# A minibinder against the Enterococcus abasic site processing protein

Target, the abasic site processing protein or a domain of it: MCGRYLFDLKTLELEKYYSQLQELGKTGEVFPSEKVLTIATTKNGQISLGLTNWGFTTDKNKSRIINARSETVTEKPLFADSFRRHRCVFPMTGFYEWDNAKNKLLFIPPTDEAIYVGGFYREHQGELESIILTTTPNEVVAPIHNRMPLIIKKADIRSWLKDEQFAIDYLKQSLDTALIVKKSMS

Starting binder, 63 residues: MSEEEAIKLALELLKKTNKKSMDFSKEDKDGYEEILSFRASKDFIIRLYKDKKGEYLLQIEFI

Computed backbone of the complex, before any changes:
């Protein structure tokens, strides 16, 4: 389950606006239910940063639903409409996973570039709520965990956000994203 | 206005906004006028809008 990630504004080269932006979204180690920066299409067709609360609330428990499987997202009643109409992207510095021995590992790109993870959001009770899409792990993640975030190439973000059929086709692609793994001390 | 002066002005105006532009699902630019914009980084433009009631709308556009 992809339930923890790292985000630093420096990754987007926005750090000189840190004091103005930090109060609106979580940076550092990001946990479920936190308010986070996402990228999505506005009503006027522009692509913009915005805030969403990570995880769909449900009536029956205190925890939120934070992930959806790419393989079935278009078939699940809870997810299908939001995925088709309200896609987003989570910019990340990296993401965490735990191996079978419960060691905390951080996956990052070999460069200082951001990782962009596909997702979708809904409006629920006056709040925006978002979900991270997961997929089958690549060769770097597979020895550690049986799921990974659905990573969107930067050049594909516009089409992912604006073209429903492109996004549906993207869910089925096996993309080779370069990642390195580091042991996390926390 | 120079780039440095524009950035300084934008940062001052950011302190006055309630950052409603950070809610992109409810963003409606009808009645808003762009008063300044600048390249904030390689992939982002900061745009600042104002309506006739004097309310500001901040947008950080991905390009």
């Amino acid at each position: 389950m992809c339930g923890r990630y790292l985000f630093d504004l420096k990754t987007l080269e926005l750090e000189k606006y840190y004091s103005q932006l930090q109060e609106l979204g979580k940076t550092g180690e990001v946990f479920p239910s936190e308010k986070v920066l996402t990228i999505a299409t506005t009503k006027n067709g522009q692509i913009s940063l915005g805030l969403t609360n990570w995880g769909f609330t449900t009536d029956k428990n205190k925890s939120r639903i934070i992930n959806a499987r790419s393989e079935t997202v278009t078939e699940k009643p809870l997810f299908a409409d939001s995925f088709r109409r309200h896609r987003c992207v989570f910019p990340m510095t990296g993401f965490y996973e735990w191996d079978n021995a419960k060691n905390k590992l951080l996956f990052i790109p070999p460069t200082d570039e951001a990782i962009y993870v596909g997702g979708f959001y809904r409006e629920h009770q006056g709040e925006l709520e978002s979900i991270i899409l997961t997929t089958t792990p690549n060769e770097v993640v597979a020895p550690i965990h049986n799921r990974m975030p659905l990573i969107i190439k930067k050049a594909d973000i516009r089409s992912w956000l604006k073209d429903e059929q492109f996004a549906i086709d993207y869910l089925k692609q096996s993309l080779d994203t370069a990642l390195i793994v580091k042991k996390s001390m926390s | 206005m120079s780039e440095e002066e524009a950035i300084k002005l934008a940062l001052e105006l950011l302190k006055k906004t309630n950052k409603k532009s950070m809610d992109f699902s409810k963003e409606d630019k009808d009645g808003y006028e762009e008063i300044l914009s600048f390249r904030a980084s390689k992939d982002f433009i900061i745009r600042l809008y104002k309506d006739k009631k004097g309310e500001y709308l901040l947008q950080i556009e991905f390009i």

The site combines a helical stretch of the target, around Tyr17 and Gln20, with a strand running from Gln46 to Thr52. The binder pairs its third strand with that strand, while its loop residue Met22 hydrogen-bonds backbone to backbone with target Leu51. All structures and binding effects here are computed, not measured. Each round mutates the best design so far, called the reference.

## The patch around target Leu12, Leu14 and Leu49

Round 1. Predicted affinity after Leu14Glu/Phe44Tyr is reduced. On the binder's helix, Glu14 loses the leucine's contact with target Gln20. On its second strand, Tyr44 packs against target Leu12, Leu14 and Leu49, as the phenylalanine does. Either the lost helix contact or a hydroxyl among leucines could be the cost.

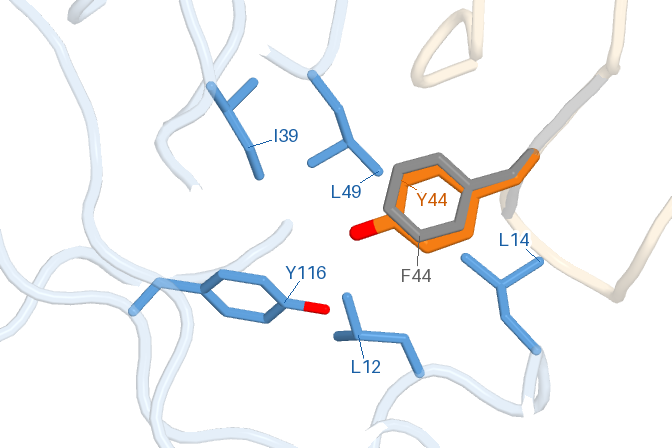
Phe44Tyr beside target Leu12, Leu14 and Leu49, with the old side chain gray, the new one orange and target residues blue. Dashes in these pictures mark polar contacts in a single prediction; the text counts only contacts that most of the models share.

Round 2. Relative to the reference, Phe44Ser is predicted to bind worse. The small, polar serine only grazes target Leu14. Binder Lys42 gains a salt bridge to target Glu13, which apparently cannot make up for the lost packing.

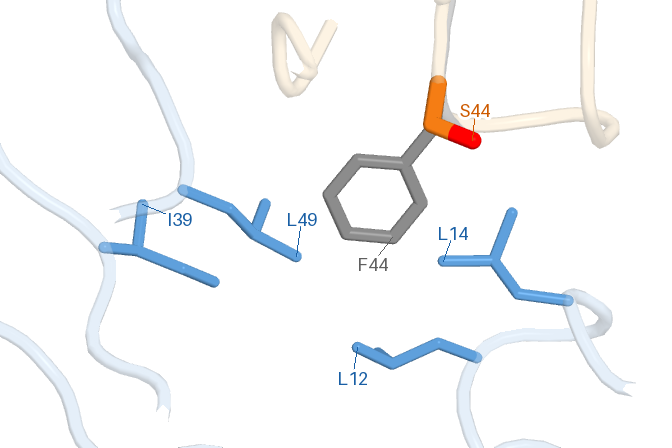
Phe44Ser with target Leu12, Leu14, Ile39 and Leu49.

Round 3. Carrying Phe44Ala, the design is expected to be a weaker binder. Alanine is nonpolar, yet it too scarcely reaches target Leu14. Removing polarity is thus not enough, and the patch seems to need bulk.

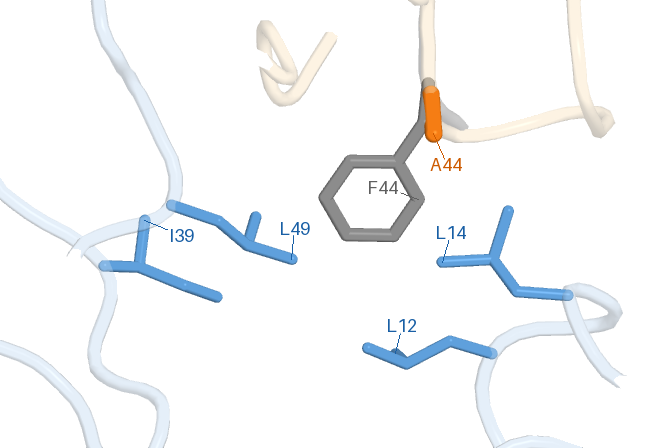
Phe44Ala with target Leu12, Leu14, Ile39 and Leu49.

## The long loop and the binder's sheet

Round 4. Asp23Phe is computed to be unfavorable for binding. The loop aspartate only brushes target Leu128, whereas the new ring packs against target Ala40, Leu49 and Gly50. Binder Phe24 already uses that surface in the reference and now loses Gly50, so the two rings may be competing.

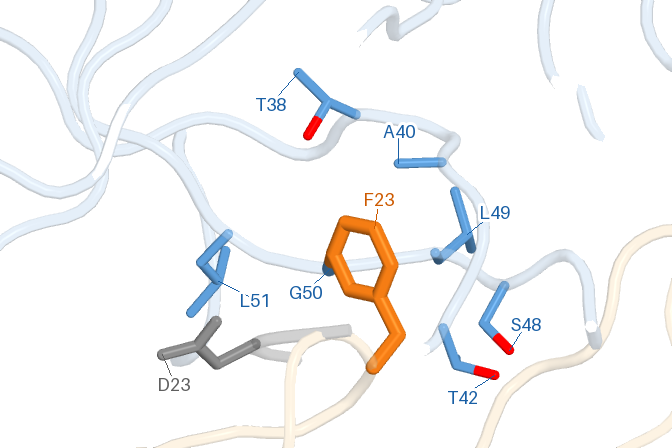
Asp23Phe near target Ala40, Leu49 and Gly50, with the old binder overlaid on the new pose.

Round 5. Under Glu27Gln/Ile60Glu, the predicted interaction is strongly disfavored, and the binder cannot be placed reliably. In the reference, loop residue Glu27 hardly meets the target, while Ile60 packs against target Leu21 and Leu49 and pairs with the Leu49 backbone. Burying a charge there is the likelier problem, though neither mutation is tested alone.

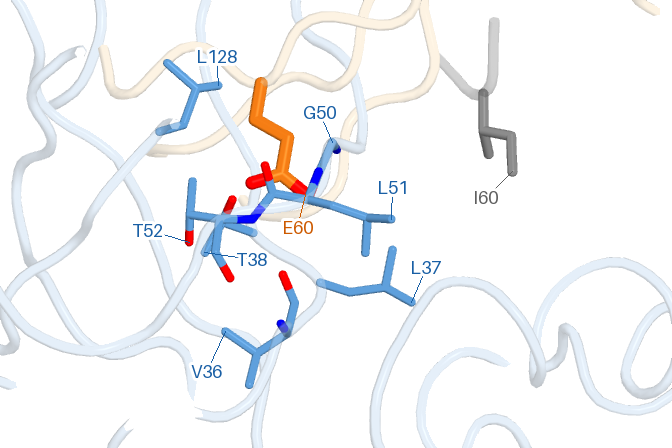
Ile60Glu, with the variant overlaid on the earlier pose and target Leu37, Thr38, Gly50 and Leu51 drawn.

Round 6. Modelled affinity falls with Ala40Ser/Ile46Gln. Both original residues, on the binder's first and second strands, rest against target Tyr17. Ser40 keeps that contact, Gln46 nearly loses it, and binder Leu11 gives way to Ile7 at the ring. Tyr17 may prefer nonpolar neighbors.

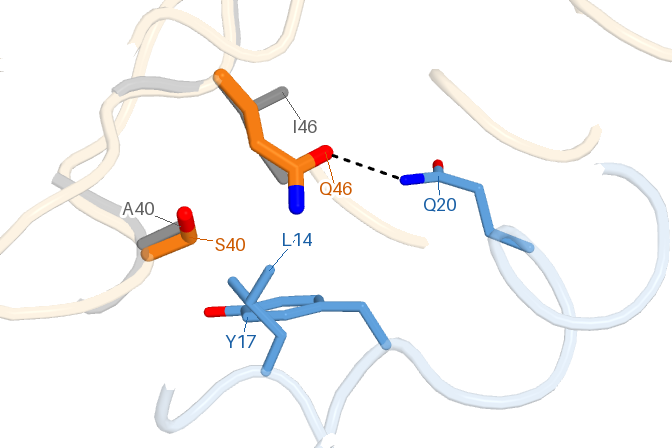
Ala40Ser/Ile46Gln with target Leu14, Tyr17 and Gln20.

Round 7. Compared with the reference, Phe44Arg is predicted to bind far worse, and no dependable complex emerges. Arginine has bulk, but it would bring a charge to the target leucines that the phenylalanine covers. The patch appears to require size and nonpolar character together.

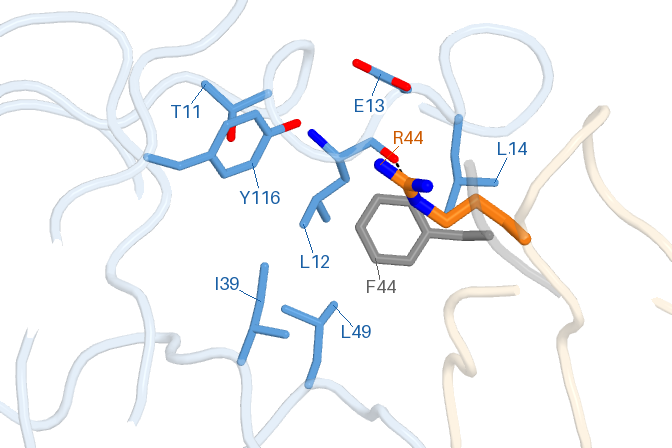
Phe44Arg with target Leu12, Glu13, Leu14 and Leu49.

Round 8. With Lys19Thr, the binder is expected to perform much like the reference. The loop lysine hydrogen-bonds to the backbone of target Gln20, and threonine makes no lasting contact. That bond seems dispensable, perhaps because water serves as an equally good partner.

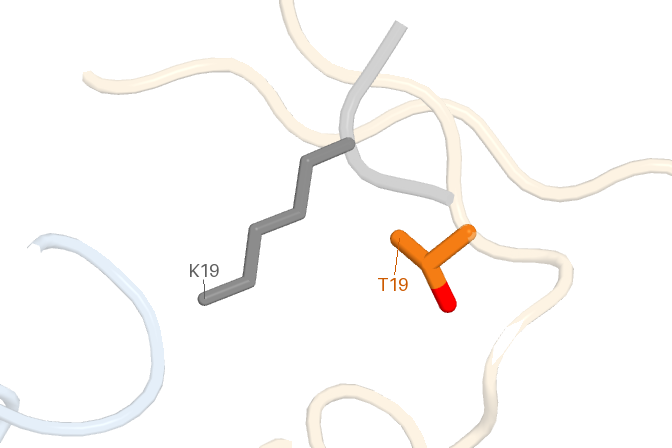
Lys19Thr with the old binder overlaid on the new pose, and no target residue near enough to draw.

Round 9. Ala40Ser alone is predicted to be highly unfavorable, leaving the binder's position uncertain. A hydroxyl may fit poorly where the alanine methyl meets target Tyr17. The contacts do not explain why the same mutation costs less alongside Ile46Gln in round 6, so the size of this penalty deserves caution.

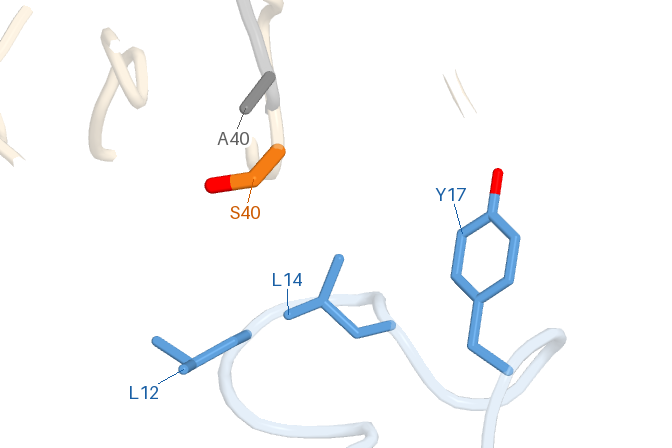
Ala40Ser with target Leu12, Leu14 and Tyr17.

Round 10. Under Ile60Tyr, the modelled interaction is essentially unaffected. Tyrosine keeps the packing and backbone pairing with target Leu49, gives up target Leu21 and the hydrogen bond to Ser48, and reaches target Leu14, Tyr18 and Gln22. Binder Glu3 also gains a salt bridge to target Lys16. Gains and losses seem to balance, and Ile60 stays.

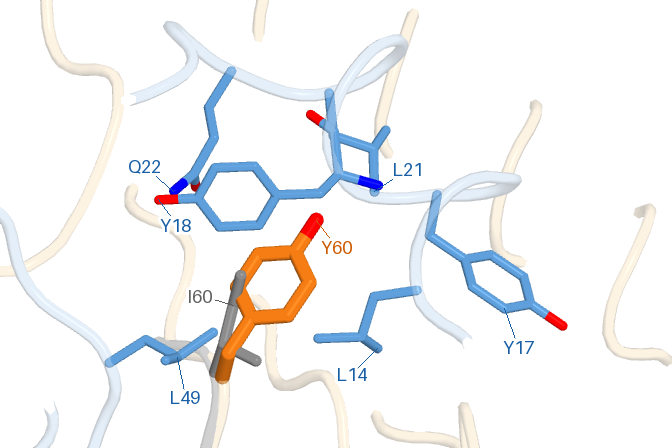
Ile60Tyr with target Leu14, Tyr18, Leu21, Gln22 and Leu49.

## The loop and both ends of the paired strand

Round 11. Predicted affinity after Ser21Ala/Ser25Gly is about the same. Binder position 21 has no persistent contact either way, and Gly25 trades the serine's packing on target Leu128 for a glancing touch on target Lys43. Neither loop serine appears essential.

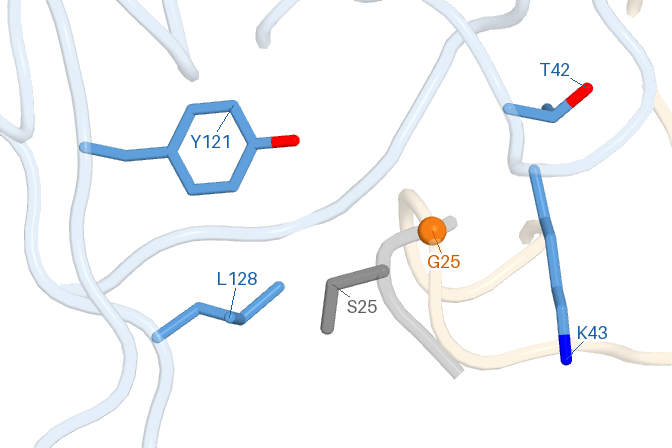
Ser25Gly with target Thr42, Lys43, Tyr121 and Leu128.

Round 12. Against the reference, Met22Asp/Phe24Met is computed to bind worse. Met22 had packed on target Leu24 and paired with Leu51, while Phe24 had covered target Ala40, Leu49, Gly50, Tyr121 and Leu128. Neither replacement holds a contact, and the binder shifts. The two residues probably anchor the loop, though their shares cannot be separated.

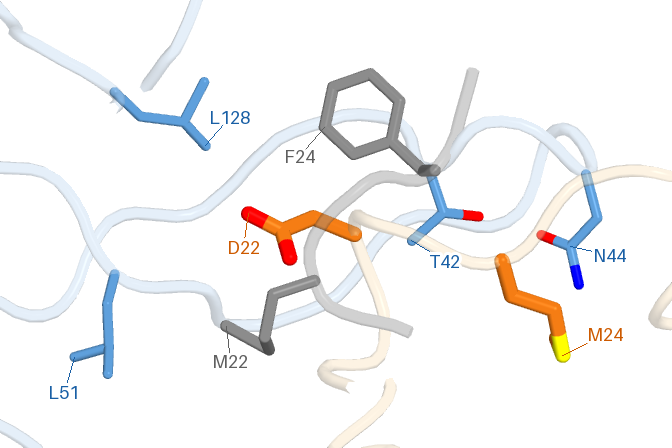
Met22Asp/Phe24Met with target Thr42, Asn44, Leu51 and Leu128, the old binder overlaid on the new pose.

Round 13. Carrying Phe62Asn, the design is predicted to be a much weaker binder, with no trustworthy placement. Phe62, on the third strand, packs against target Ile39, Ile47 and Ile157 and pairs with the Ile47 backbone. A small amide presumably cannot fill that hydrophobic pocket.

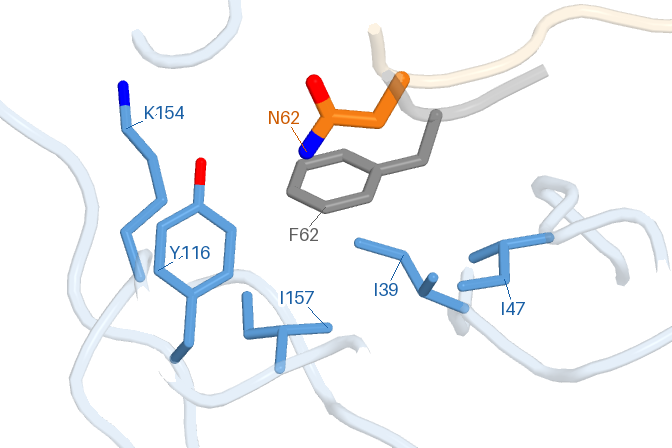
Phe62Asn near target Ile39, Ile47 and Ile157, with the variant overlaid on the earlier pose.

Round 14. Lys29Ser/Phe44Ile is modelled as unfavorable. In the loop, Ser29 loses the lysine's hydrogen bond to target Gln46. Ile44 retains target Leu14 and Leu49 but not Leu12. This fits a need for a large nonpolar group at position 44, although the lost hydrogen bond may also count.

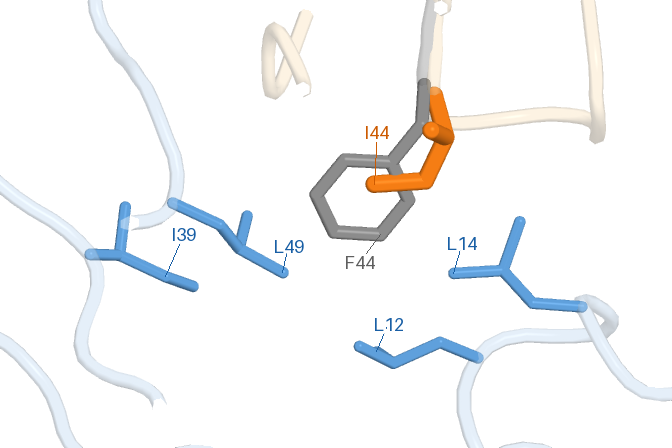
Phe44Ile with target Leu12, Leu14, Ile39 and Leu49.

Round 15. Under Glu27Phe, the predicted interaction is favored, and this variant becomes the reference. The glutamate only skims target Thr42 and Lys43, while the ring packs against Thr42, whose methyl group offers a nonpolar surface. Binder Met22, Asp23 and Phe24 also gain packing on target Gly50, Leu128 and Ile39, respectively. Unlike the ring in round 4, this one occupies surface that Phe24 does not use, and it may help seat the whole loop.

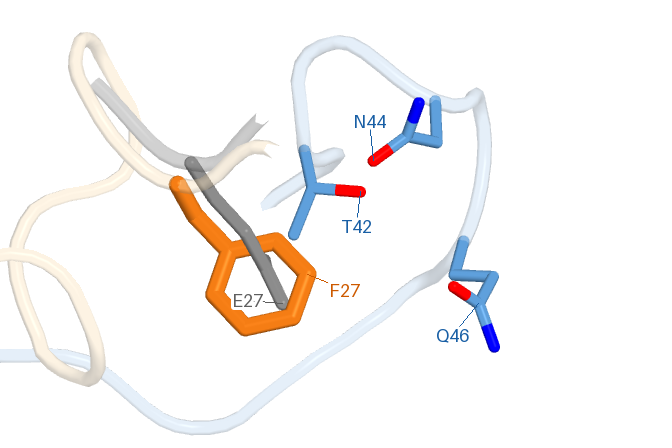
Glu27Phe with target Thr42, Asn44 and Gln46.

## The binder's strands and helix

Round 16. Computed affinity drops sharply with Glu61Asp/Phe62Asp, and no convincing complex forms. Binder Glu61 has only marginal contact with the target strand, whereas Asp62 replaces the ring among the target's isoleucines with a charge. Round 13 points to position 62 as the likely cause, though Asp61 may contribute.

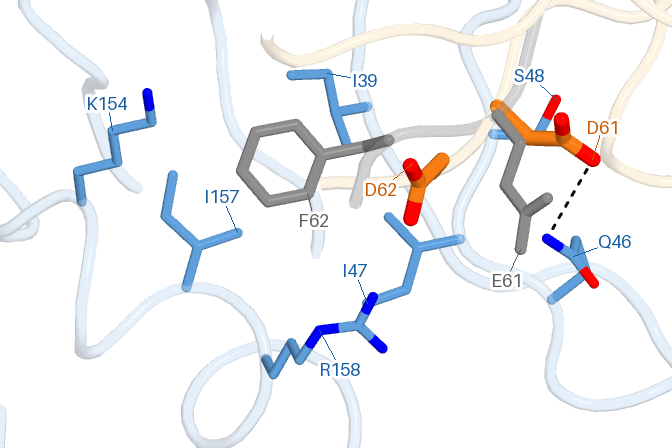
Glu61Asp/Phe62Asp with target Ile39, Gln46, Ile47, Ser48 and Ile157.

Round 17. Relative to the reference, Leu36Ile/Leu58Val is predicted to bind better, and both mutations are carried forward. Neither position keeps a contact with the target, before or after. Elsewhere, binder Thr17 now packs on target Leu24, and binder Tyr49 hydrogen-bonds to target Gln46. Beta-branched residues suit strands and may adjust the binder's sheet, but the effect looks indirect and cannot be assigned to either mutation.

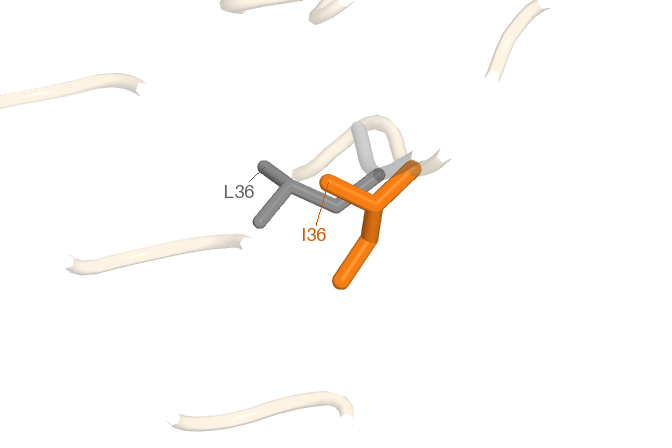
Leu36Ile, with no target residue near enough to draw.

Round 18. With Leu14Phe, the design is expected to bind more weakly than the reference. The binder's leucine by now only grazes target Gln20 and Leu24, while the ring packs against both and against Leu21. Binder Tyr49 loses its hydrogen bond to target Gln46, so the added bulk may displace the binder. More local contact need not mean a better overall fit.

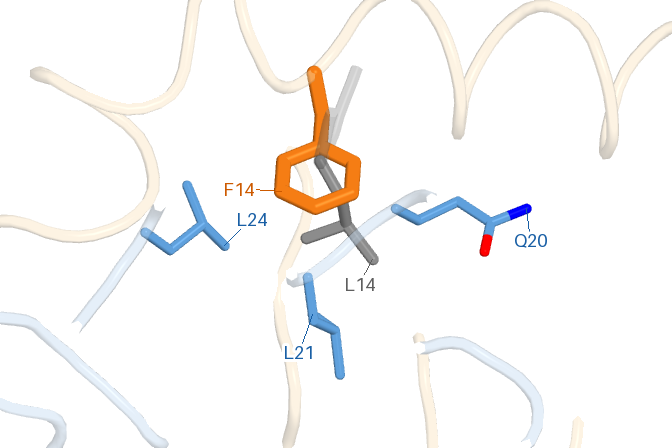
Leu14Phe with target Gln20, Leu21 and Leu24.

## The resulting interface

The best design is Glu27Phe/Leu36Ile/Leu58Val, predicted to bind far better than the start and with a confidently modelled interface.

Its sequence: MSEEEAIKLALELLKKTNKKSMDFSKFDKDGYEEIISFRASKDFIIRLYKDKKGEYLVQIEFI

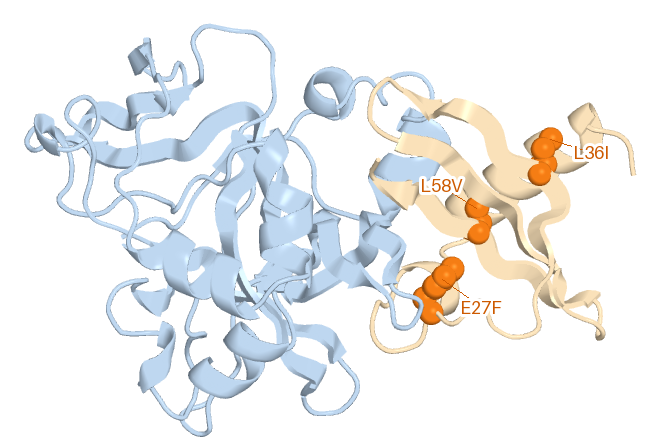
The final complex, with the target pale blue, the binder pale orange and the mutated side chains as orange spheres.

The predictions favor large hydrophobic anchors along the target's edge strand: binder Phe44 against target Leu12, Leu14 and Leu49, and binder Phe62 against target Ile39, Ile47 and Ile157. Backbone pairing through binder positions 60 and 62 persists in the best design, and position 60 accepts isoleucine or tyrosine. Target Tyr17 appears to prefer nonpolar partners, here Ala40 and Ile46.

In the binder's loop, the predictions favor keeping Met22 and Phe24 and placing a ring at position 27 against target Thr42, while positions 19, 21 and 25 look tolerant. Ile36 and Val58 help as a pair, apparently from outside the interface. The changes to avoid are small, polar or charged residues at the anchors, serine at 40, probably a charge at 60, and extra rings at 14 or 23.